Interviewer: What is the starting design, and how does it sit?

Designer: It is a 93-residue minibinder against a four helix bundle protein from the Patescibacteria group. All structures and binding outcomes here are model predictions, not measurements.

Interviewer: These are the sequences.

Target: MVITSGGYKTLPFFKQSIIIHDFTVEFCKLYIEIYSRTKDQMEQAARSGKQNIAEGYLQKSLEARIKLLGVARGSLEELLNDYLDFLRQKNMILWGKDSSESRKVRSLVYNSVSLKK

Starting binder: DDDDDDDDDEIDEVDAMLALIGATLVQFDADLQSVRLQLKEIKDDDDDDDDVVELLEEYEIILEIGYQILLIFAIALQKRKEELEDDDDDDDD

Folding the sequences together gives this model.
Amino acid sequence: MVITSGGYKTLPFFKQSIIIHDFTVEFCKLYIEIYSRTKDQMEQAARSGKQNIAEGYLQKSLEARIKLLGVARGSLEELLNDYLDFLRQKNMILWGKDSSESRKVRSLVYNSVSLKK
Amino acid sequence: DDDDDDDDDEIDEVDAMLALIGATLVQFDADLQSVRLQLKEIKDDDDDDDDVVELLEEYEIILEIGYQILLIFAIALQKRKEELEDDDDDDDD
């Protein structure tokens, strides 16, 4: 069972969907034109993913939870495509998970966590 | 001299966001490993929990998508940081 402590409402997957939504809002502020349809679509997709995960958590039946998580996954796949389009349009190359660049970013947790605000 | 102060503030903001993304990527990876271990244990028990397996598989995919999204944001931030550091590279032309 994935859910053990702190009650069922503290599922890490919901917390992660909040994080994805919050980061997408910040990404759009920094990189996407303020009045563009793309900005609205990205933020809506992240919000829809979060909301469907939350609604799935509230369902009593596993079948209903699975359906709502599938809708959330679809929204987040659309969001990922927009991020991938950004990389392609900027001629940036996706880092491999085990690349030196990816490891460098992950290592920042040990050097900078105390500077977090 | 004013440009240096503005770039230092923005570099600090980028570094703070990169550190937060790094911590989140570590957490996503830990959650992925946990979900994958749970899936293996359920399948080893022969408990035909098809609905639970399907639920966990959806979570696994969602975590994978989130990981890639955060990595893309980190790529953009790292490039921005490099551009800001190039301003210190003596624009001597």

Which parts meet?

Designer: Two binder helices lie against a largely hydrophobic surface. The first covers target F23 and reaches R106 and V109. The second runs from target L62 past L76 and Y83 to W95. Binder E58 and D29 form salt bridges with target R73 and K97, respectively. This design is our first baseline. Mutated positions are always the binder's, and the residues they contact are the target's.

Interviewer: What does F to T at position 28 do?

Designer: The score is essentially unchanged. The ring, on the first helix, rests against target Q16 and I20, whereas threonine hydrogen-bonds to Q16. That polar contact may offset the lost packing.

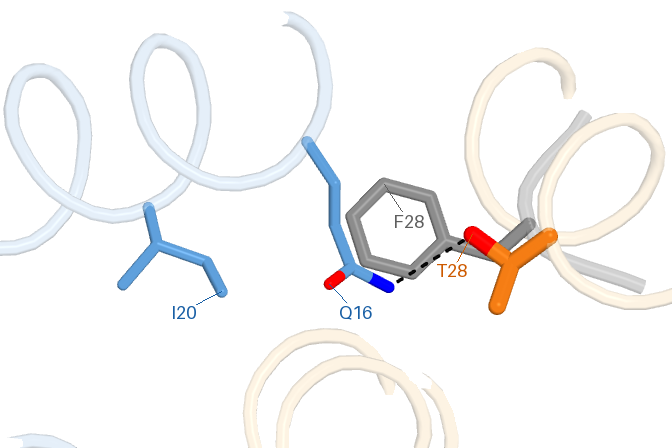
F to T at position 28 beside target Q16 and I20, with the old side chain gray, the new one orange and target residues blue. Here and below, any dashes link polar atoms that lie close in one sampled model; a bond that most other predictions lack is treated as absent in the text.

Interviewer: And V to M at position 35?

Designer: It ties with the baseline. The longer side chain trades target F13 for L11, one hydrophobic partner for another.

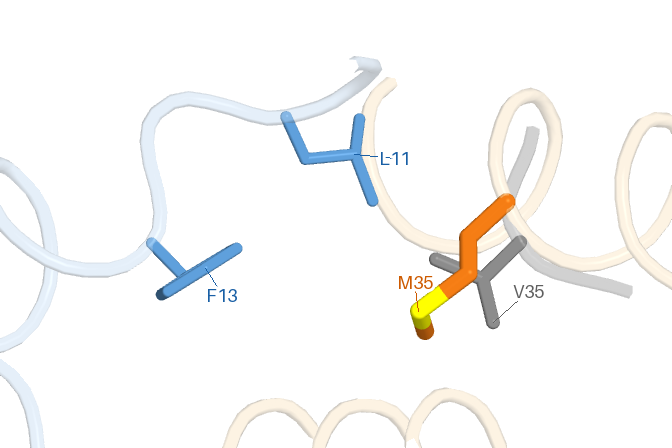
V to M at position 35, with target L11 and F13.

Interviewer: Take M to F at position 17, T to S at 24, V to W at 26 and D to N at 51.

Designer: Predicted binding holds steady. F17 keeps target F23 and adds E26, but S24 and W26 only graze their neighbors. N51 meets L62 and I66 as aspartate does, so the charge seems dispensable.

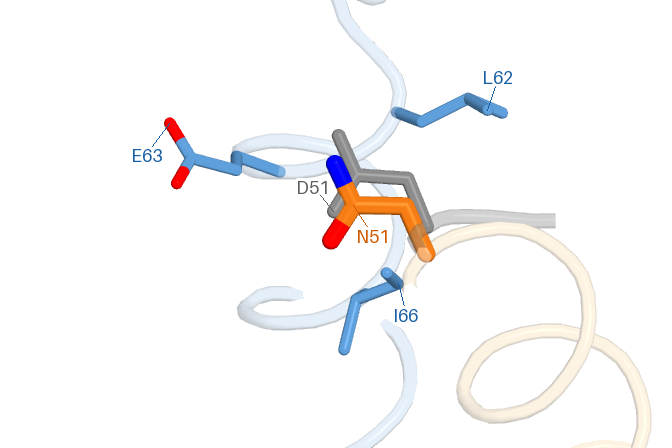
D to N at position 51, with target L62, E63 and I66.

Interviewer: What about I to K at position 21, L to T at 25, I to E at 69 and Q to K at 78?

Designer: This mutant is far inferior by the score, and the pose changes. Positions 21, 25 and 69 lose their hold on target F23, R106 and the L79, L80 and Y83 patch, respectively. Binder position 78 moves from W95 to F23. Burying charges against hydrophobic surfaces is probably costly, though no single mutation can be blamed.

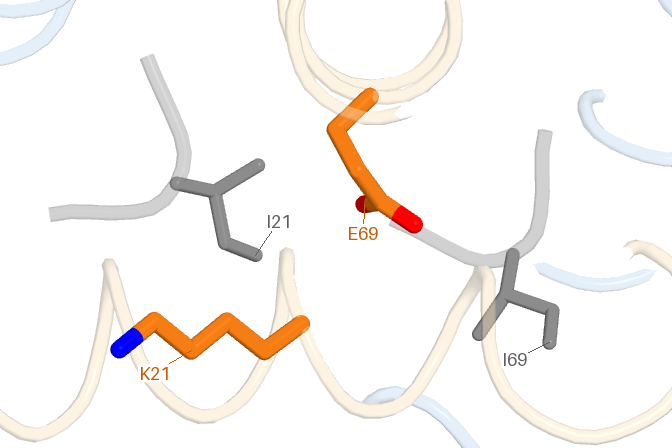
I to E at position 69 and I to K at 21, with the old binder laid onto the new pose.

Interviewer: How about L to F at position 20, A to L at 23, Q to I at 38 and L to I at 70?

Designer: The score stays level. Binder F20 and I70 still meet target F23, L23 still meets V109, and I38 only skims the surface. These sites appear to accept other hydrophobic shapes.

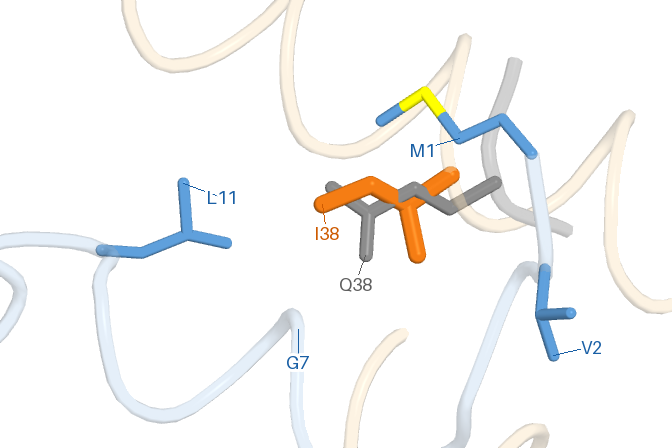
Q to I at position 38, with target M1, V2, G7 and L11.

Interviewer: And L to Q at position 77?

Designer: That is predicted to improve binding, and it becomes the baseline. Leucine, late in the second helix, only brushes target L30 and Y31. Glutamine hydrogen-bonds to Y31, so an amide probably suits the tyrosine's polar tip better than a loosely placed hydrocarbon.

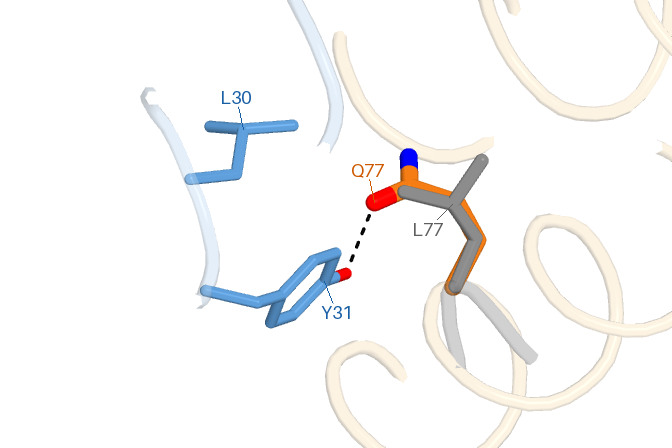
L to Q at position 77, with target L30 and Y31.

Interviewer: Consider L to V at position 18, L to K at 55, L to H at 70 and I to V at 72.

Designer: There is no clear change by the score, so the baseline stays. V18 settles against target V105 and L108, and H70 adds I20. However, V72 loses L84, while K55 loses L69 and brings its positive charge near R65. Gains and losses may cancel.

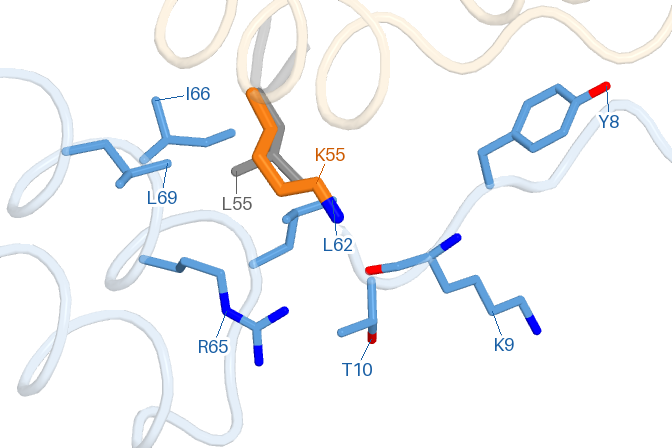
L to K at position 55, with target L62, R65, I66 and L69 among its neighbors.

Interviewer: What follows from L to Y at position 20, I to V at 62, G to F at 66 and K to L at 79?

Designer: Predicted binding is comparable. Where glycine hardly reaches target I20, F66 spans Q16, S17, I20 and L76. The shorter V62 gives up L76, Y20 keeps F23, and L79 adds K90. There seems to be room for a ring at 66, at least alongside these mutations.

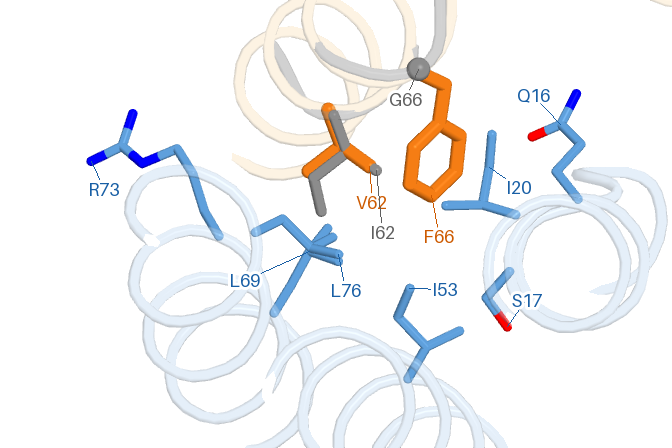
I to V at position 62 and G to F at 66, with target residues including Q16, I20, R73 and L76.

Interviewer: And V to L at position 52?

Designer: It makes little difference to the score. Either side chain only grazes target L62, suggesting a peripheral position.

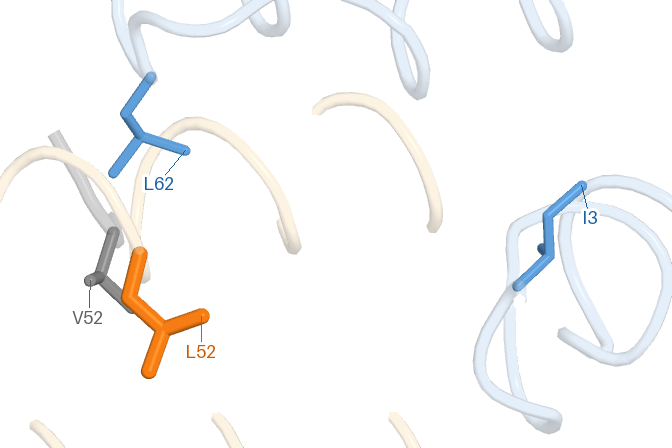
V to L at position 52, with target I3 and L62.

Interviewer: What does A to K at position 19 bring?

Designer: Another tie by the score. Alanine hardly reaches target L108, while lysine extends to hydrogen-bond with S112. Such a bond may gain little if water competes for it.

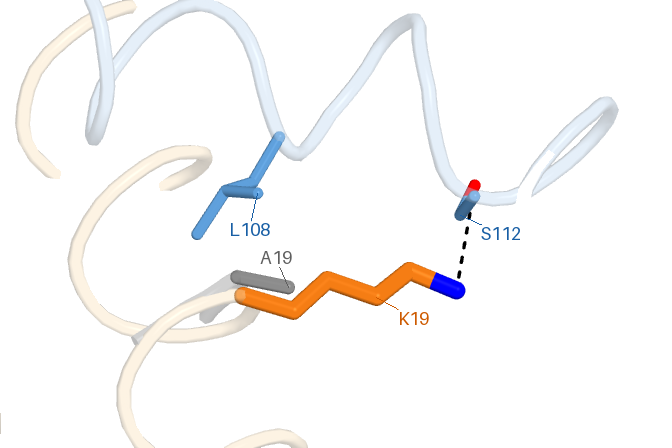
A to K at position 19, with target L108 and S112.

Interviewer: How does K to R at position 79 fare?

Designer: It is neither superior nor inferior by the score. Arginine keeps the contact with target M92 and adds a hydrogen bond to the K90 backbone, but the baseline retains lysine.

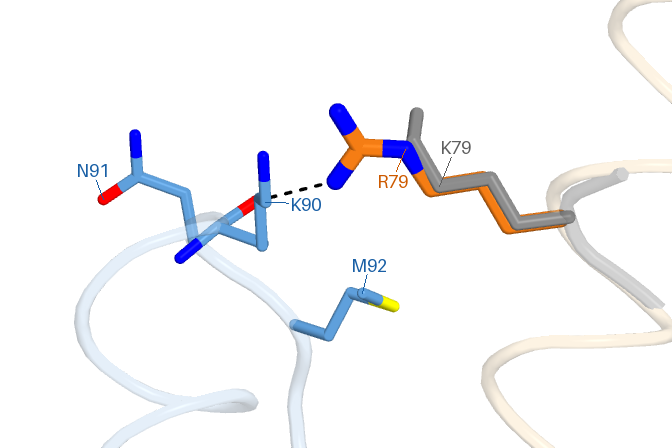
K to R at position 79, with target K90, N91 and M92.

Interviewer: Take L to M at position 18, D to P at 29, L to I at 55 and L to M at 63.

Designer: Together they are predicted to impair binding. P29 loses the salt bridge to target K97, and proline may distort the first helix. I55 loses L69, M63 shifts from Q16 to F13, and M18 engages V105 and L108. Proline is a plausible cause, but it isn't tested alone.

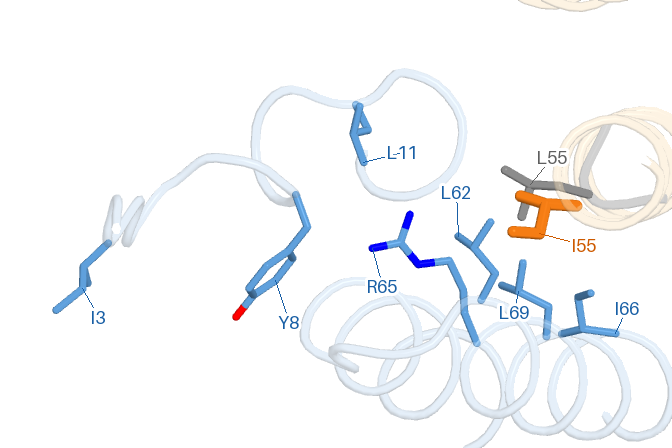
L to I at position 55, with target L62, R65, I66 and L69 among its neighbors.

Interviewer: And A to K at position 76?

Designer: The mutant scores about the same. Lysine keeps target Y31 and F86 and adds F27 and M92, perhaps through its hydrocarbon stem, but the backbone hydrogen bond to Y31 disappears.

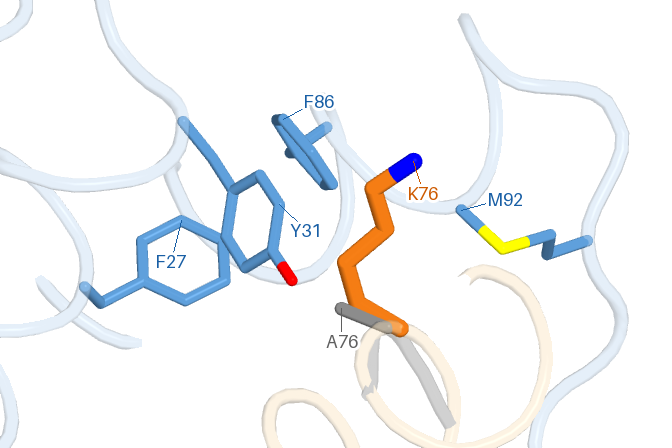
A to K at position 76, with target F27, Y31, F86 and M92.

Interviewer: What about L to K at position 18?

Designer: Predicted binding barely moves. Leucine skims target V105 and L108, and lysine leans on L108. The site is probably exposed enough to tolerate a charge.

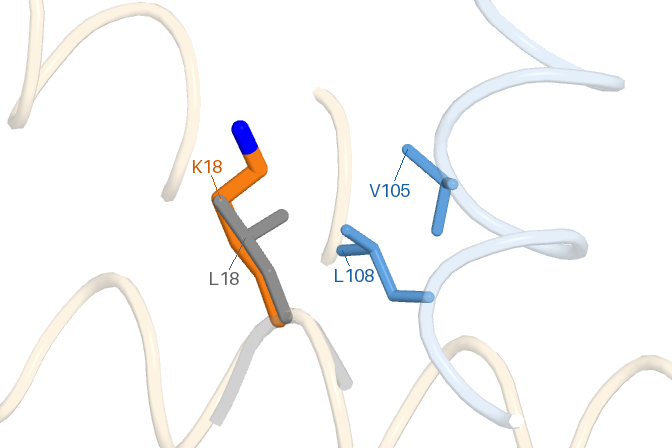
L to K at position 18, with target V105 and L108.

Interviewer: Consider A to G at position 19, E to R at 58, L to N at 71 and F to A at 73.

Designer: These are predicted to impair binding severely. Binder F73 nestles among target F23, E26, F27, L30 and Y31, and alanine leaves them all. R58 loses the salt bridge to target R73, bonding instead to the I66 backbone. N71 swaps packing against W95 for a bond to its backbone, and G19 remains marginal. The missing ring and reversed charge are likely causes, though neither is isolated.

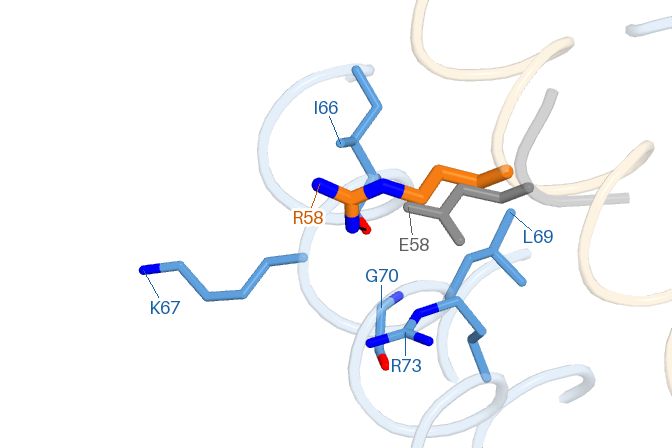
E to R at position 58, with target I66, K67, L69, G70 and R73.

Interviewer: How about F to I at position 28, E to N at 54, I to L at 72 and A to E at 76?

Designer: That mutant is inferior by the score. I28 loses target I19 and I20, L72 loses L84, and E76 keeps Y31 but leaves F86. N54 still meets I66. Other mutations at 28, 72 and 76 are tolerated, so the cost may lie in accumulated packing losses, or in an acid beside aromatic rings.

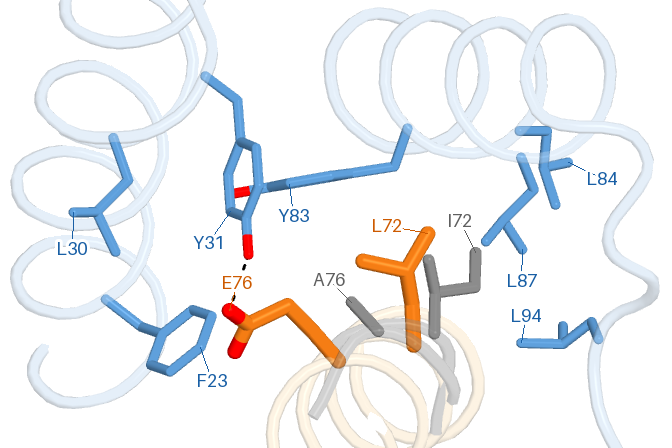
I to L at position 72 and A to E at 76, with target residues including Y31, Y83, L84 and L87.

Interviewer: What comes of V to I at position 26, D to A at 31, Y to R at 59 and K to R at 79?

Designer: The combination is superior by the score and becomes the baseline. I26 keeps target R106 and extends to V109, and R79 again bonds to the K90 backbone. A31 gives up a hydrogen bond to Q16, while R59 keeps F13 but loses M1. Arginine at 79 is neutral alone, so the others presumably matter, but these mixed contacts don't settle how.

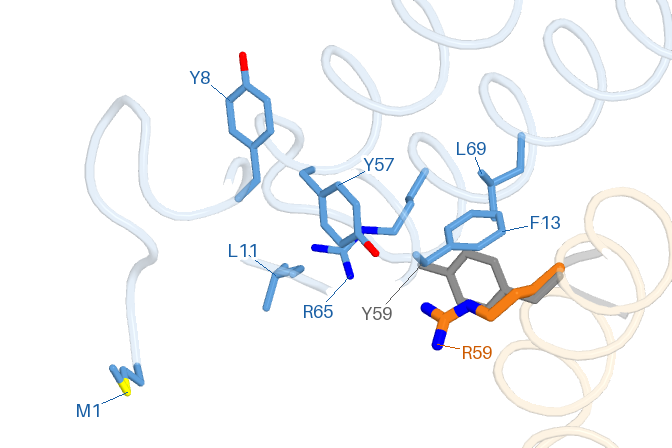
Y to R at position 59, with target residues including M1, F13 and Y57.

Interviewer: And T to L at position 24?

Designer: The score is much the same, so threonine stays. Leucine adds target I19 to the F23 contact, but binder M17 and A74 lose contacts elsewhere, possibly offsetting it.

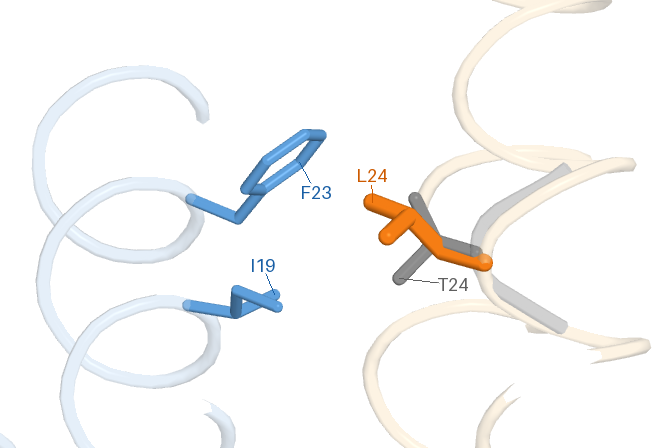
T to L at position 24, with target I19 and F23.

Interviewer: Which design is best overall?

Designer: The one carrying I26, A31, R59, Q77 and R79. It is superior to the start by the score, and its interface is confidently predicted.

Final binder: DDDDDDDDDEIDEVDAMLALIGATLIQFDAALQSVRLQLKEIKDDDDDDDDVVELLEEREIILEIGYQILLIFAIAQQRRKEELEDDDDDDDD

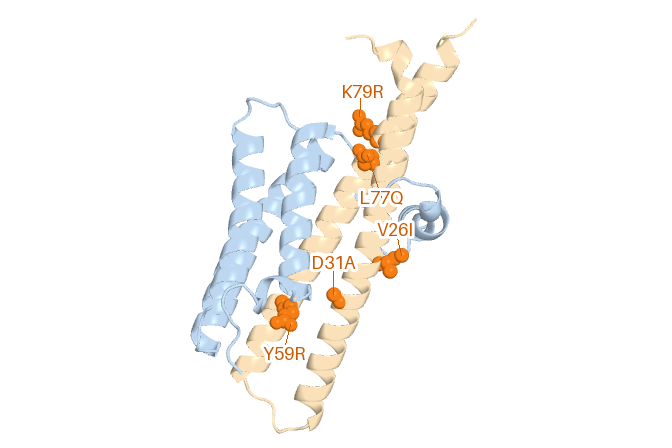
The final complex, with the target pale blue, the binder pale orange and side chains that differ from the start as orange spheres.

Interviewer: What does this target want from a binder?

Designer: The predictions favor a hydrophobic core with selected polar contacts around it. Binder I21 and F73 cover target F23, while I65, I69, I72 and I75 follow the strip from target L76 to W95. Glutamine at 77, bonding to target Y31, is the only gain traced to a single mutation. An acid at 58 complements target R73, and isoleucine at 26 and arginine at 79 belong to a favored combination. Positions 18, 19 and 52 look permissive.

With the caution that these come from grouped mutations, the predictions argue against charges at 21 or 69, a small residue at 73, a positive charge at 58 and proline at 29. Extra contacts alone often leave predicted binding unchanged.